Substitutions in a nanobody against an anti-sigma factor antagonist

The target was an anti-sigma factor antagonist from Pseudonocardiaceae: MELVITADRSDDAVIVRAKGEVDLGTVAQLTSALDAACDEASPPLAVVADLGGVTFLASSGLSALVRAHERCEDAGTPLRVIVGNRAVLRGFEVTGLDKLLDIREGE

The binder was a nanobody (VHH), which began as: EVQLVESGGGLVQPGGSLRLSCAASGFTLQFFKISWVRQAPGKGLEWIGRIEGDGSVNYNPSLKSLVTISRDNSKNTLYLQMNSLRAEDTATYYCATTVDNRRGGRKDWWGQGTTVTVSS

Co-folded model of the target and the binder:
Amino acid sequence: MELVITADRSDDAVIVRAKGEVDLGTVAQLTSALDAACDEASPPLAVVADLGGVTFLASSGLSALVRAHERCEDAGTPLRVIVGNRAVLRGFEVTGLDKLLDIREGE
Amino acid sequence: EVQLVESGGGLVQPGGSLRLSCAASGFTLQFFKISWVRQAPGKGLEWIGRIEGDGSVNYNPSLKSLVTISRDNSKNTLYLQMNSLRAEDTATYYCATTVDNRRGGRKDWWGQGTTVTVSS
């Protein structure tokens, strides 16, 4: 399964949209996009990791989001993560990462 | 619910060794930065070291040669190995982490501590 990453910008956020599966073979694309978004968010715009199109999120993807969180904290920018299905959301909940990351359900 | 439970403390003679454990429940320890911290009687907190998500460890330079922090992800447990113990190592030892998701606020998670007494 491929992973497609697109970047977007709103008045108050730099947005990284992911669609497909995030695993060891695809995660580098997500990491690179999140790095770029954290660098671009200046003055402190929020960074939004929109995983609404993500159907599978392996532990490597969870690690990528923790990394982005740490980068955003160091830069003083808020990070929000949007999830689009219960299986992905449960992955954050089971690991306790919903307590570390600002997780929102998409609409 | 999130819990950190330290164990392995007790009375040990000078020069001895001891391994402390910090068992985590309610979260997957490998994704979090976890610190070992100690407090000697009548003293302030002293940071020992922190294991990072990638498994690397940052140590207090003054303690680096005396301690080793490791993690067993299959047991969701953090360890502190202490060697060549001295009376000044008498303290209560805690594992701790801090999380802040900006919506739920900053939370500090601490264990109850385990007491190590180094005495002849």
């Amino acid at each position: 399964m491929e992973l497609v990453i697109t970047a977007d910008r709103s008045d108050d956020a730099v947005i990284v949209r992911a669609k497909g599966e995030v695993d060891l073979g695809t995660v580098a694309q997500l990491t690179s996009a999140l790095d770029a978004a954290c660098d671009e968010a200046s003055p402190p715009l929020a960074v939004v990791a929109d995983l609404g199109g993500v159907t599978f999120l392996a532990s490597s993807g969870l690690s990528a989001l923790v990394r982005a969180h740490e980068r955003c904290e160091d830069a003083g920018t808020p990070l929000r993560v949007i999830v689009g299905n219960r299986a992905v959301l449960r992955g954050f909940e089971v690991t306790g990462l919903d307590k570390l990351l600002d997780i929102r359900e998409g609409e | 619910e999130v819990q950190l439970v330290e164990s392995g403390g007790g009375l040990v003679q000078p020069g001895g060794s001891l391994r402390l454990s910090c068992a985590a429940s309610g979260f997957t320890l490998q994704f979090f930065k976890i610190s070992w911290v100690r407090q000697a009687p009548g003293k302030g907190l002293e940071w020992i070291g922190r294991i990072e998500g990638d498994g690397s460890v940052n140590y207090n330079p003054s303690l680096k040669s005396l301690v080793t922090i490791s993690r067993d992800n299959s047991k969701n447990t953090l360890y502190l190995q202490m060697n060549s113990l001295r009376a000044e190592d008498t303290a209560t030892y805690y594992c701790a982490t801090t999380v802040d998701n900006r919506r739920g606020g900053r939370k500090d998670w601490w264990g109850q501590g385990t007491t190590v007494t180094v005495s002849s």

The site was a largely helical face of the target, where Leu62, Val66, Val94, Thr95, Leu97 and Leu100 formed a mostly nonpolar surface, with Glu70, Glu73 and a loop containing Pro78 nearby. The nanobody approached it mainly through its CDR1 and CDR3 loops. Residues are numbered sequentially along each chain, not by an antibody scheme. All structures and effects came from computation, and none was measured.

1. The first variant combined Thr28Phe in CDR1 with Asp100Asn in CDR3. Thr28 had rested against target Thr95, with a hydrogen bond between their backbones, and Asp100 had sat near target Glu73. The pair was predicted to be helpful and became the template, the design on which further substitutions were made. Phe28 kept both contacts and also reached target Val94, while Asn100 grazed target His69, Glu73 and Leu100. Extra nonpolar burial and relief of charge repulsion could both have contributed.

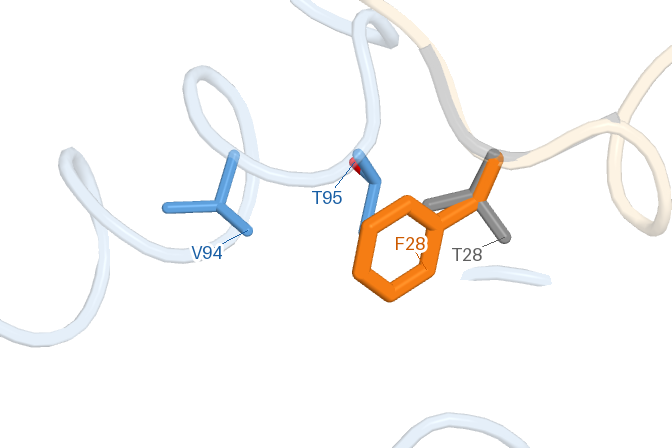
Thr28Phe beside target Val94 and Thr95, with the old side chain gray, the new one orange and target residues blue. Throughout, dashed lines are the polar contacts of just the one model drawn; the text goes by what most predictions agree on, which may be fewer bonds.

2. Phe28Pro replaced the ring that lay on target Val94 and Thr95. This was expected to reduce affinity greatly, and no reliable complex emerged. Proline lacks an amide hydrogen and restricts the backbone, so it may have disturbed the hydrogen bond as well as the packing.

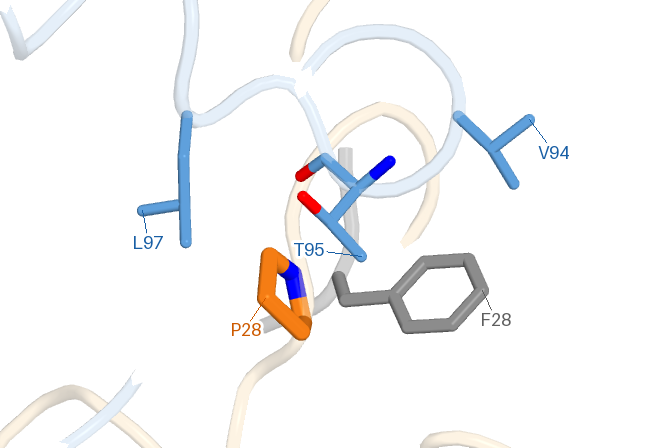
Phe28Pro with target Val94, Thr95 and Leu97.

3. Arg102Trp changed a CDR3 residue that leaned on target Pro78. It was predicted to be harmless but no improvement, and the template stayed. Trp102 lay against target Leu101 and Asp102 and formed a backbone hydrogen bond with target Leu100. However, binder Asn101 and Arg103 lost hydrogen bonds to the target backbone, so gains and losses probably cancelled.

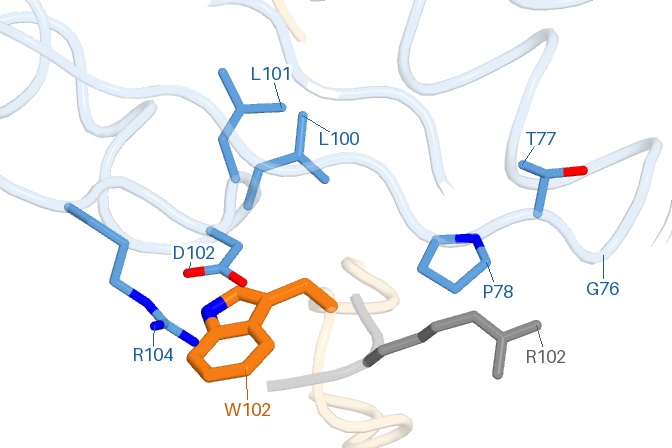
Arg102Trp among target Pro78, Leu100, Leu101 and Asp102.

4. Phe27Gln and Phe28Ala replaced adjacent CDR1 rings, the first brushing target Thr95 and Gly96, the second covering target Val94 and Thr95. The variant was predicted to bind far more weakly and could not be placed with confidence. Lost packing was a likely cause, though Phe27 may also have supported the loop itself.

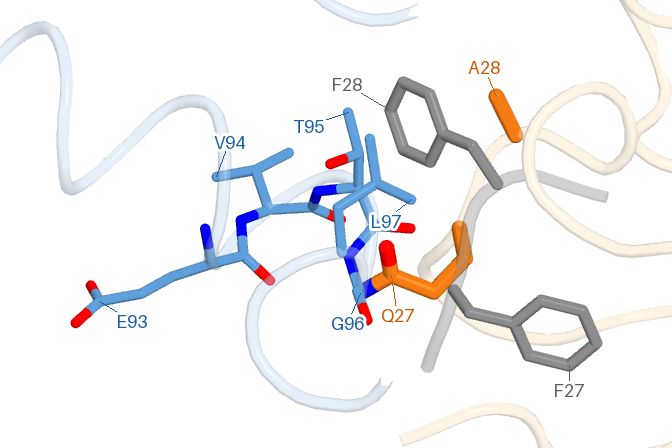
Phe27Gln and Phe28Ala laid onto the template's pose, near target residues Glu93 to Leu97.

5. Phe27Val and Phe28Leu put aliphatic side chains in place of the same two rings by target Thr95. Together they were predicted to be harmful. Val27 kept the glancing contacts, and Leu28 held target Thr95 but missed Val94. In CDR3, Val99 and Asn101 also slipped off target Leu100, suggesting that smaller side chains in CDR1 changed how the whole binder sat.

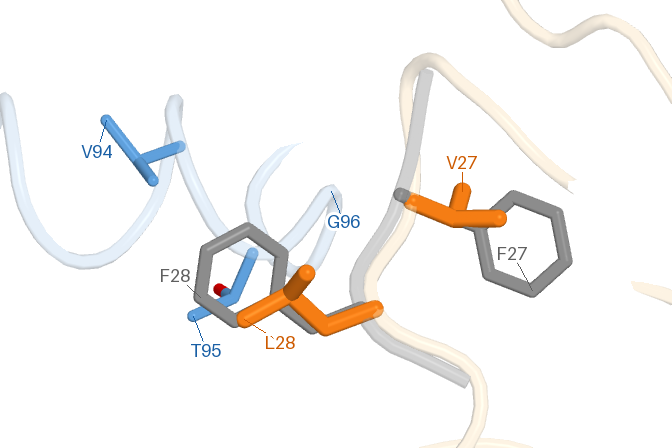
Phe27Val and Phe28Leu with target Val94, Thr95 and Gly96.

6. Arg102Ile exchanged the arginine on target Pro78 for a branched hydrocarbon. Affinity was expected to stay about the same, and arginine was retained. Ile102 only skimmed the proline, and binder Asn101 lost its hydrogen bond to target Lys99. A positive charge at binder position 102 apparently mattered little.

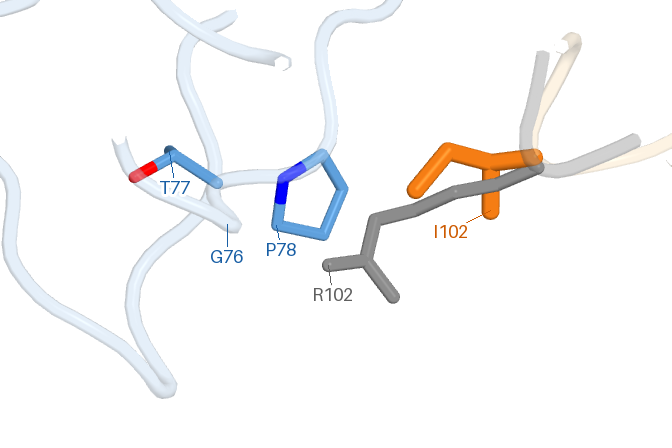
Arg102Ile beside target Gly76, Thr77 and Pro78.

7. Asn100Lys and Asn101Thr came together in CDR3. Asn100 had made only light contacts, whereas Asn101 had hydrogen-bonded to the backbone of target Lys99 and Leu100. This variant was predicted to bind more weakly. Lys100 formed no salt bridge with target Glu73, Thr101 had no lasting contact, and neighboring binder residues lost contacts too. Threonine may have been too short to replace the amide, but neither substitution was tested alone.

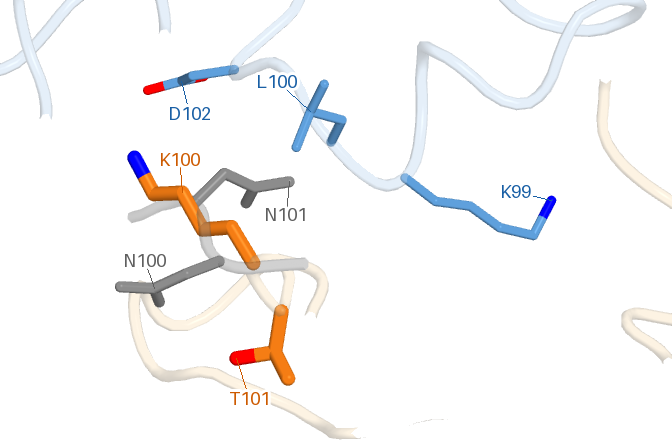
Asn100Lys and Asn101Thr near target Lys99, Leu100 and Asp102, with the old binder laid onto the new pose.

8. Phe31Gly removed a CDR1 ring nestled among target Ser59, Leu62, Thr95 and Leu97. It was predicted to be very harmful, leaving no dependable binding mode. Glycine presumably left this hydrophobic patch unfilled and made the loop more flexible.

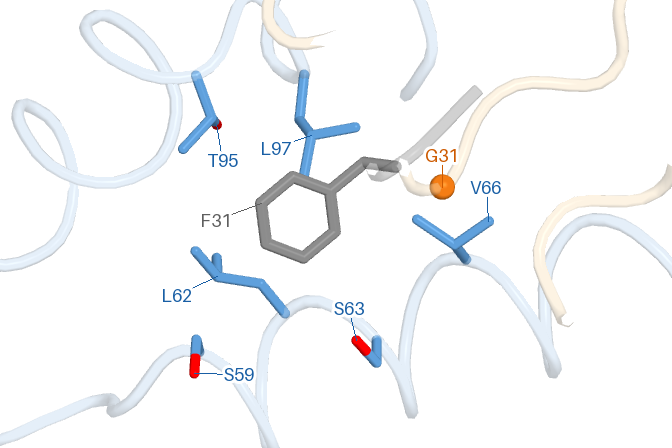
Phe31Gly with target Ser59, Leu62, Ser63, Val66, Thr95 and Leu97.

9. Phe32Leu altered the next ring, which pressed against target Leu97 and Leu100. The substitution was expected to reduce affinity sharply, and the binder's placement became uncertain. Since leucine is also hydrophobic, the ring's size and flat shape probably mattered.

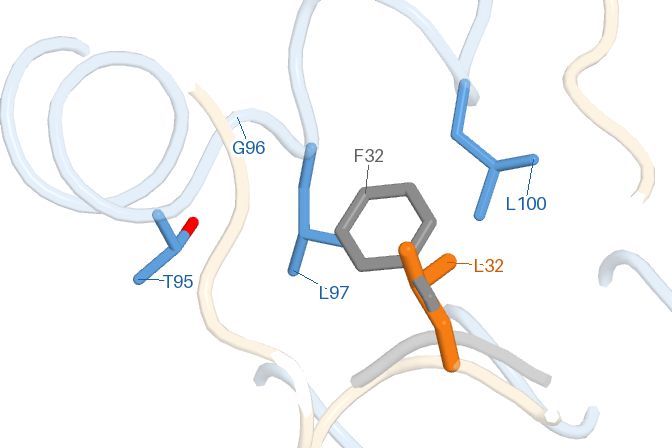
Phe32Leu beside target Thr95, Gly96, Leu97 and Leu100.

10. Phe28Thr and Asn100Tyr replaced the ring on target Val94 and Thr95 and the amide near target His69 and Glu73. The combination was predicted to bind much more weakly, with no trustworthy structure to inspect. Threonine had not reached target Val94 in the starting design, and tyrosine may have crowded CDR3, but their shares could not be separated.

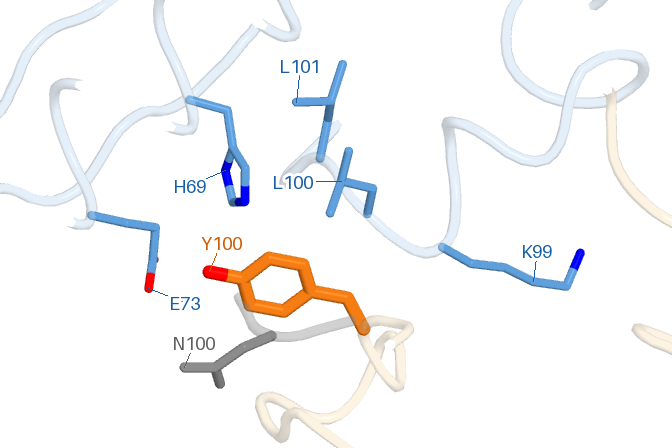
Asn100Tyr laid onto the template's pose, near target His69, Glu73 and Leu100.

11. Phe32Gln put an amide where the ring met target Leu97 and Leu100. This was predicted to be severely harmful, and no convincing complex formed. A polar group between leucines would likely give up water without finding hydrogen-bond partners.

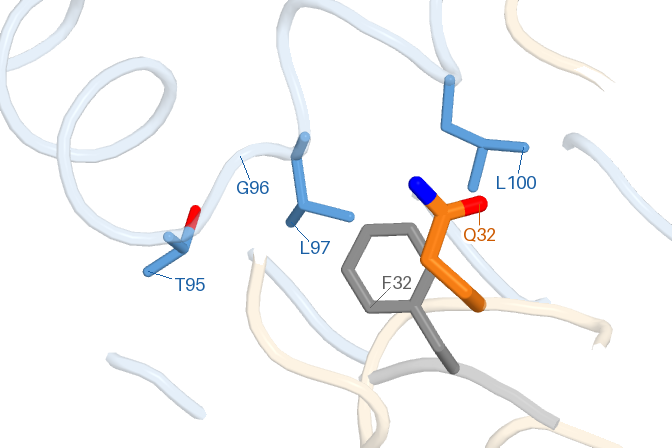
Phe32Gln with target Thr95, Gly96, Leu97 and Leu100.

12. Phe32Val was paired with Asn100Glu, changing the ring on those same leucines and the amide near target Glu73. The pair was expected to reduce affinity greatly, and the interface could not be modelled reliably. Valine was probably too small to stand in for the ring, and glutamate may have brought back charge repulsion.

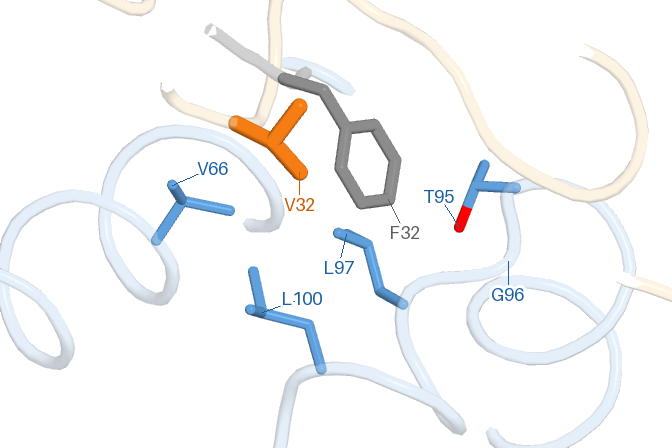
Phe32Val near target Val66, Leu97 and Leu100.

13. Gly53Thr in CDR2 was combined with Arg102Trp. Gly53 had made no steady contact, and Arg102 had rested on target Pro78. The variant was predicted to bind more tightly and became the template. Thr53 met target Val66 and hydrogen-bonded to target Glu70, a mixed surface suited to its methyl and hydroxyl groups. Trp102 again lay on target Leu101 and Asp102 while neighboring hydrogen bonds were lost. Because Arg102Trp alone had been neutral, the gain most likely came from Thr53.

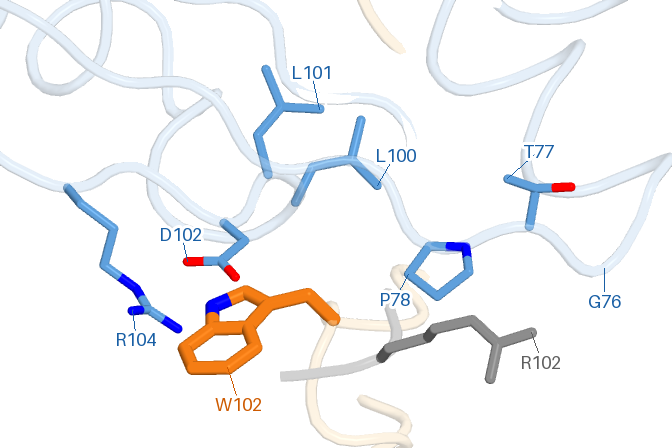
Arg102Trp with target Pro78, Leu101 and Asp102.

14. Lys33Phe and Asn100Glu changed two lightly engaged residues, the CDR1 lysine near target Glu70 and the asparagine near target Glu73 and Leu100. They were predicted to be very harmful together, and no credible docking resulted. Removing a positive charge and adding a negative one probably suited this acidic stretch poorly.

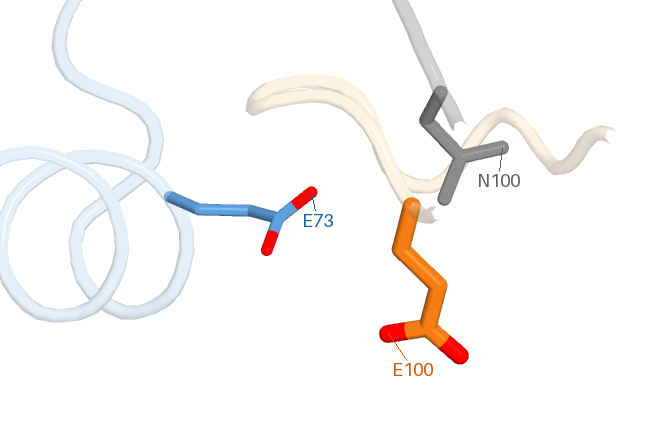
Asn100Glu laid onto the template's pose, beside target Glu73.

15. Gly104Thr added a side chain at a CDR3 position with no persistent target contact. It was expected to enhance affinity greatly and was carried into the template. Thr104 made no steady contact either, so direct binding did not explain the gain. Elsewhere, binder Asn100 gained a backbone hydrogen bond to target His69 and contact with target Glu73, binder Asn101 regained its bond to target Lys99, and binder Trp102 left target Leu101 and Asp102. Replacing a flexible glycine may have favored a better-fitting loop conformation.

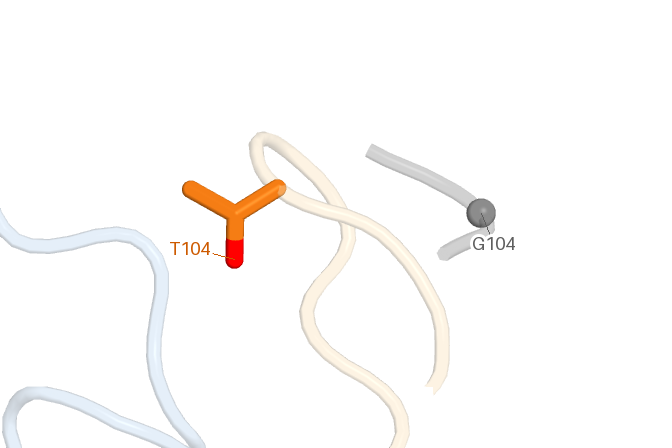
Gly104Thr with the old binder laid onto the new pose and no target residue close enough to draw.

16. Phe28Tyr added a hydroxyl to the ring on target Val94 and Thr95. It was predicted to be harmless, with no real gain, so phenylalanine stayed. Tyr28 made the same contacts, suggesting that the ring did the work.

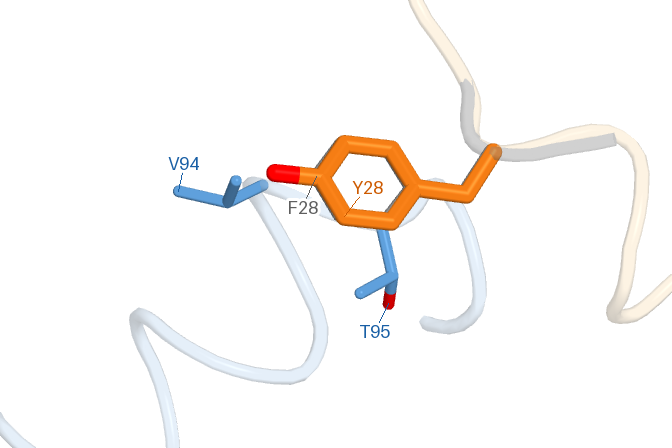
Phe28Tyr beside target Val94 and Thr95.

The best design was variant 15, carrying Thr28Phe, Gly53Thr, Asp100Asn, Arg102Trp and Gly104Thr. It had a confidently modelled interface and was predicted to bind far more tightly than the starting design. Its sequence was: EVQLVESGGGLVQPGGSLRLSCAASGFFLQFFKISWVRQAPGKGLEWIGRIETDGSVNYNPSLKSLVTISRDNSKNTLYLQMNSLRAEDTATYYCATTVNNWRTGRKDWWGQGTTVTVSS

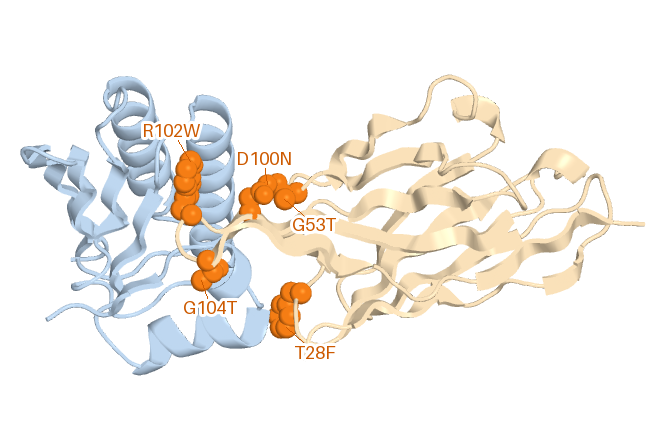
The final complex, with the target pale blue, the binder pale orange and the side chains that differ from the start as orange spheres.

Against this target, the predictions favored three aromatic residues in CDR1: Phe or Tyr at 28 over target Val94 and Thr95, Phe31 against target Leu62, Val66 and Leu97, and Phe32 on target Leu97 and Leu100. Around them, they favored compact polar side chains, with binder Thr53 bonding to target Glu70, binder Asn100 to target His69 and Glu73, and binder Asn101 to the target backbone. Threonine was preferred to glycine at binder position 104, probably for loop shape, whereas position 102 tolerated Arg, Ile or Trp, the last finally lying along target Gly76 to Leu79. The predictions disfavored smaller or nonaromatic replacements for the CDR1 rings and, on the evidence of paired substitutions only, losing binder Asn101 or placing a charged or bulky residue at binder position 100.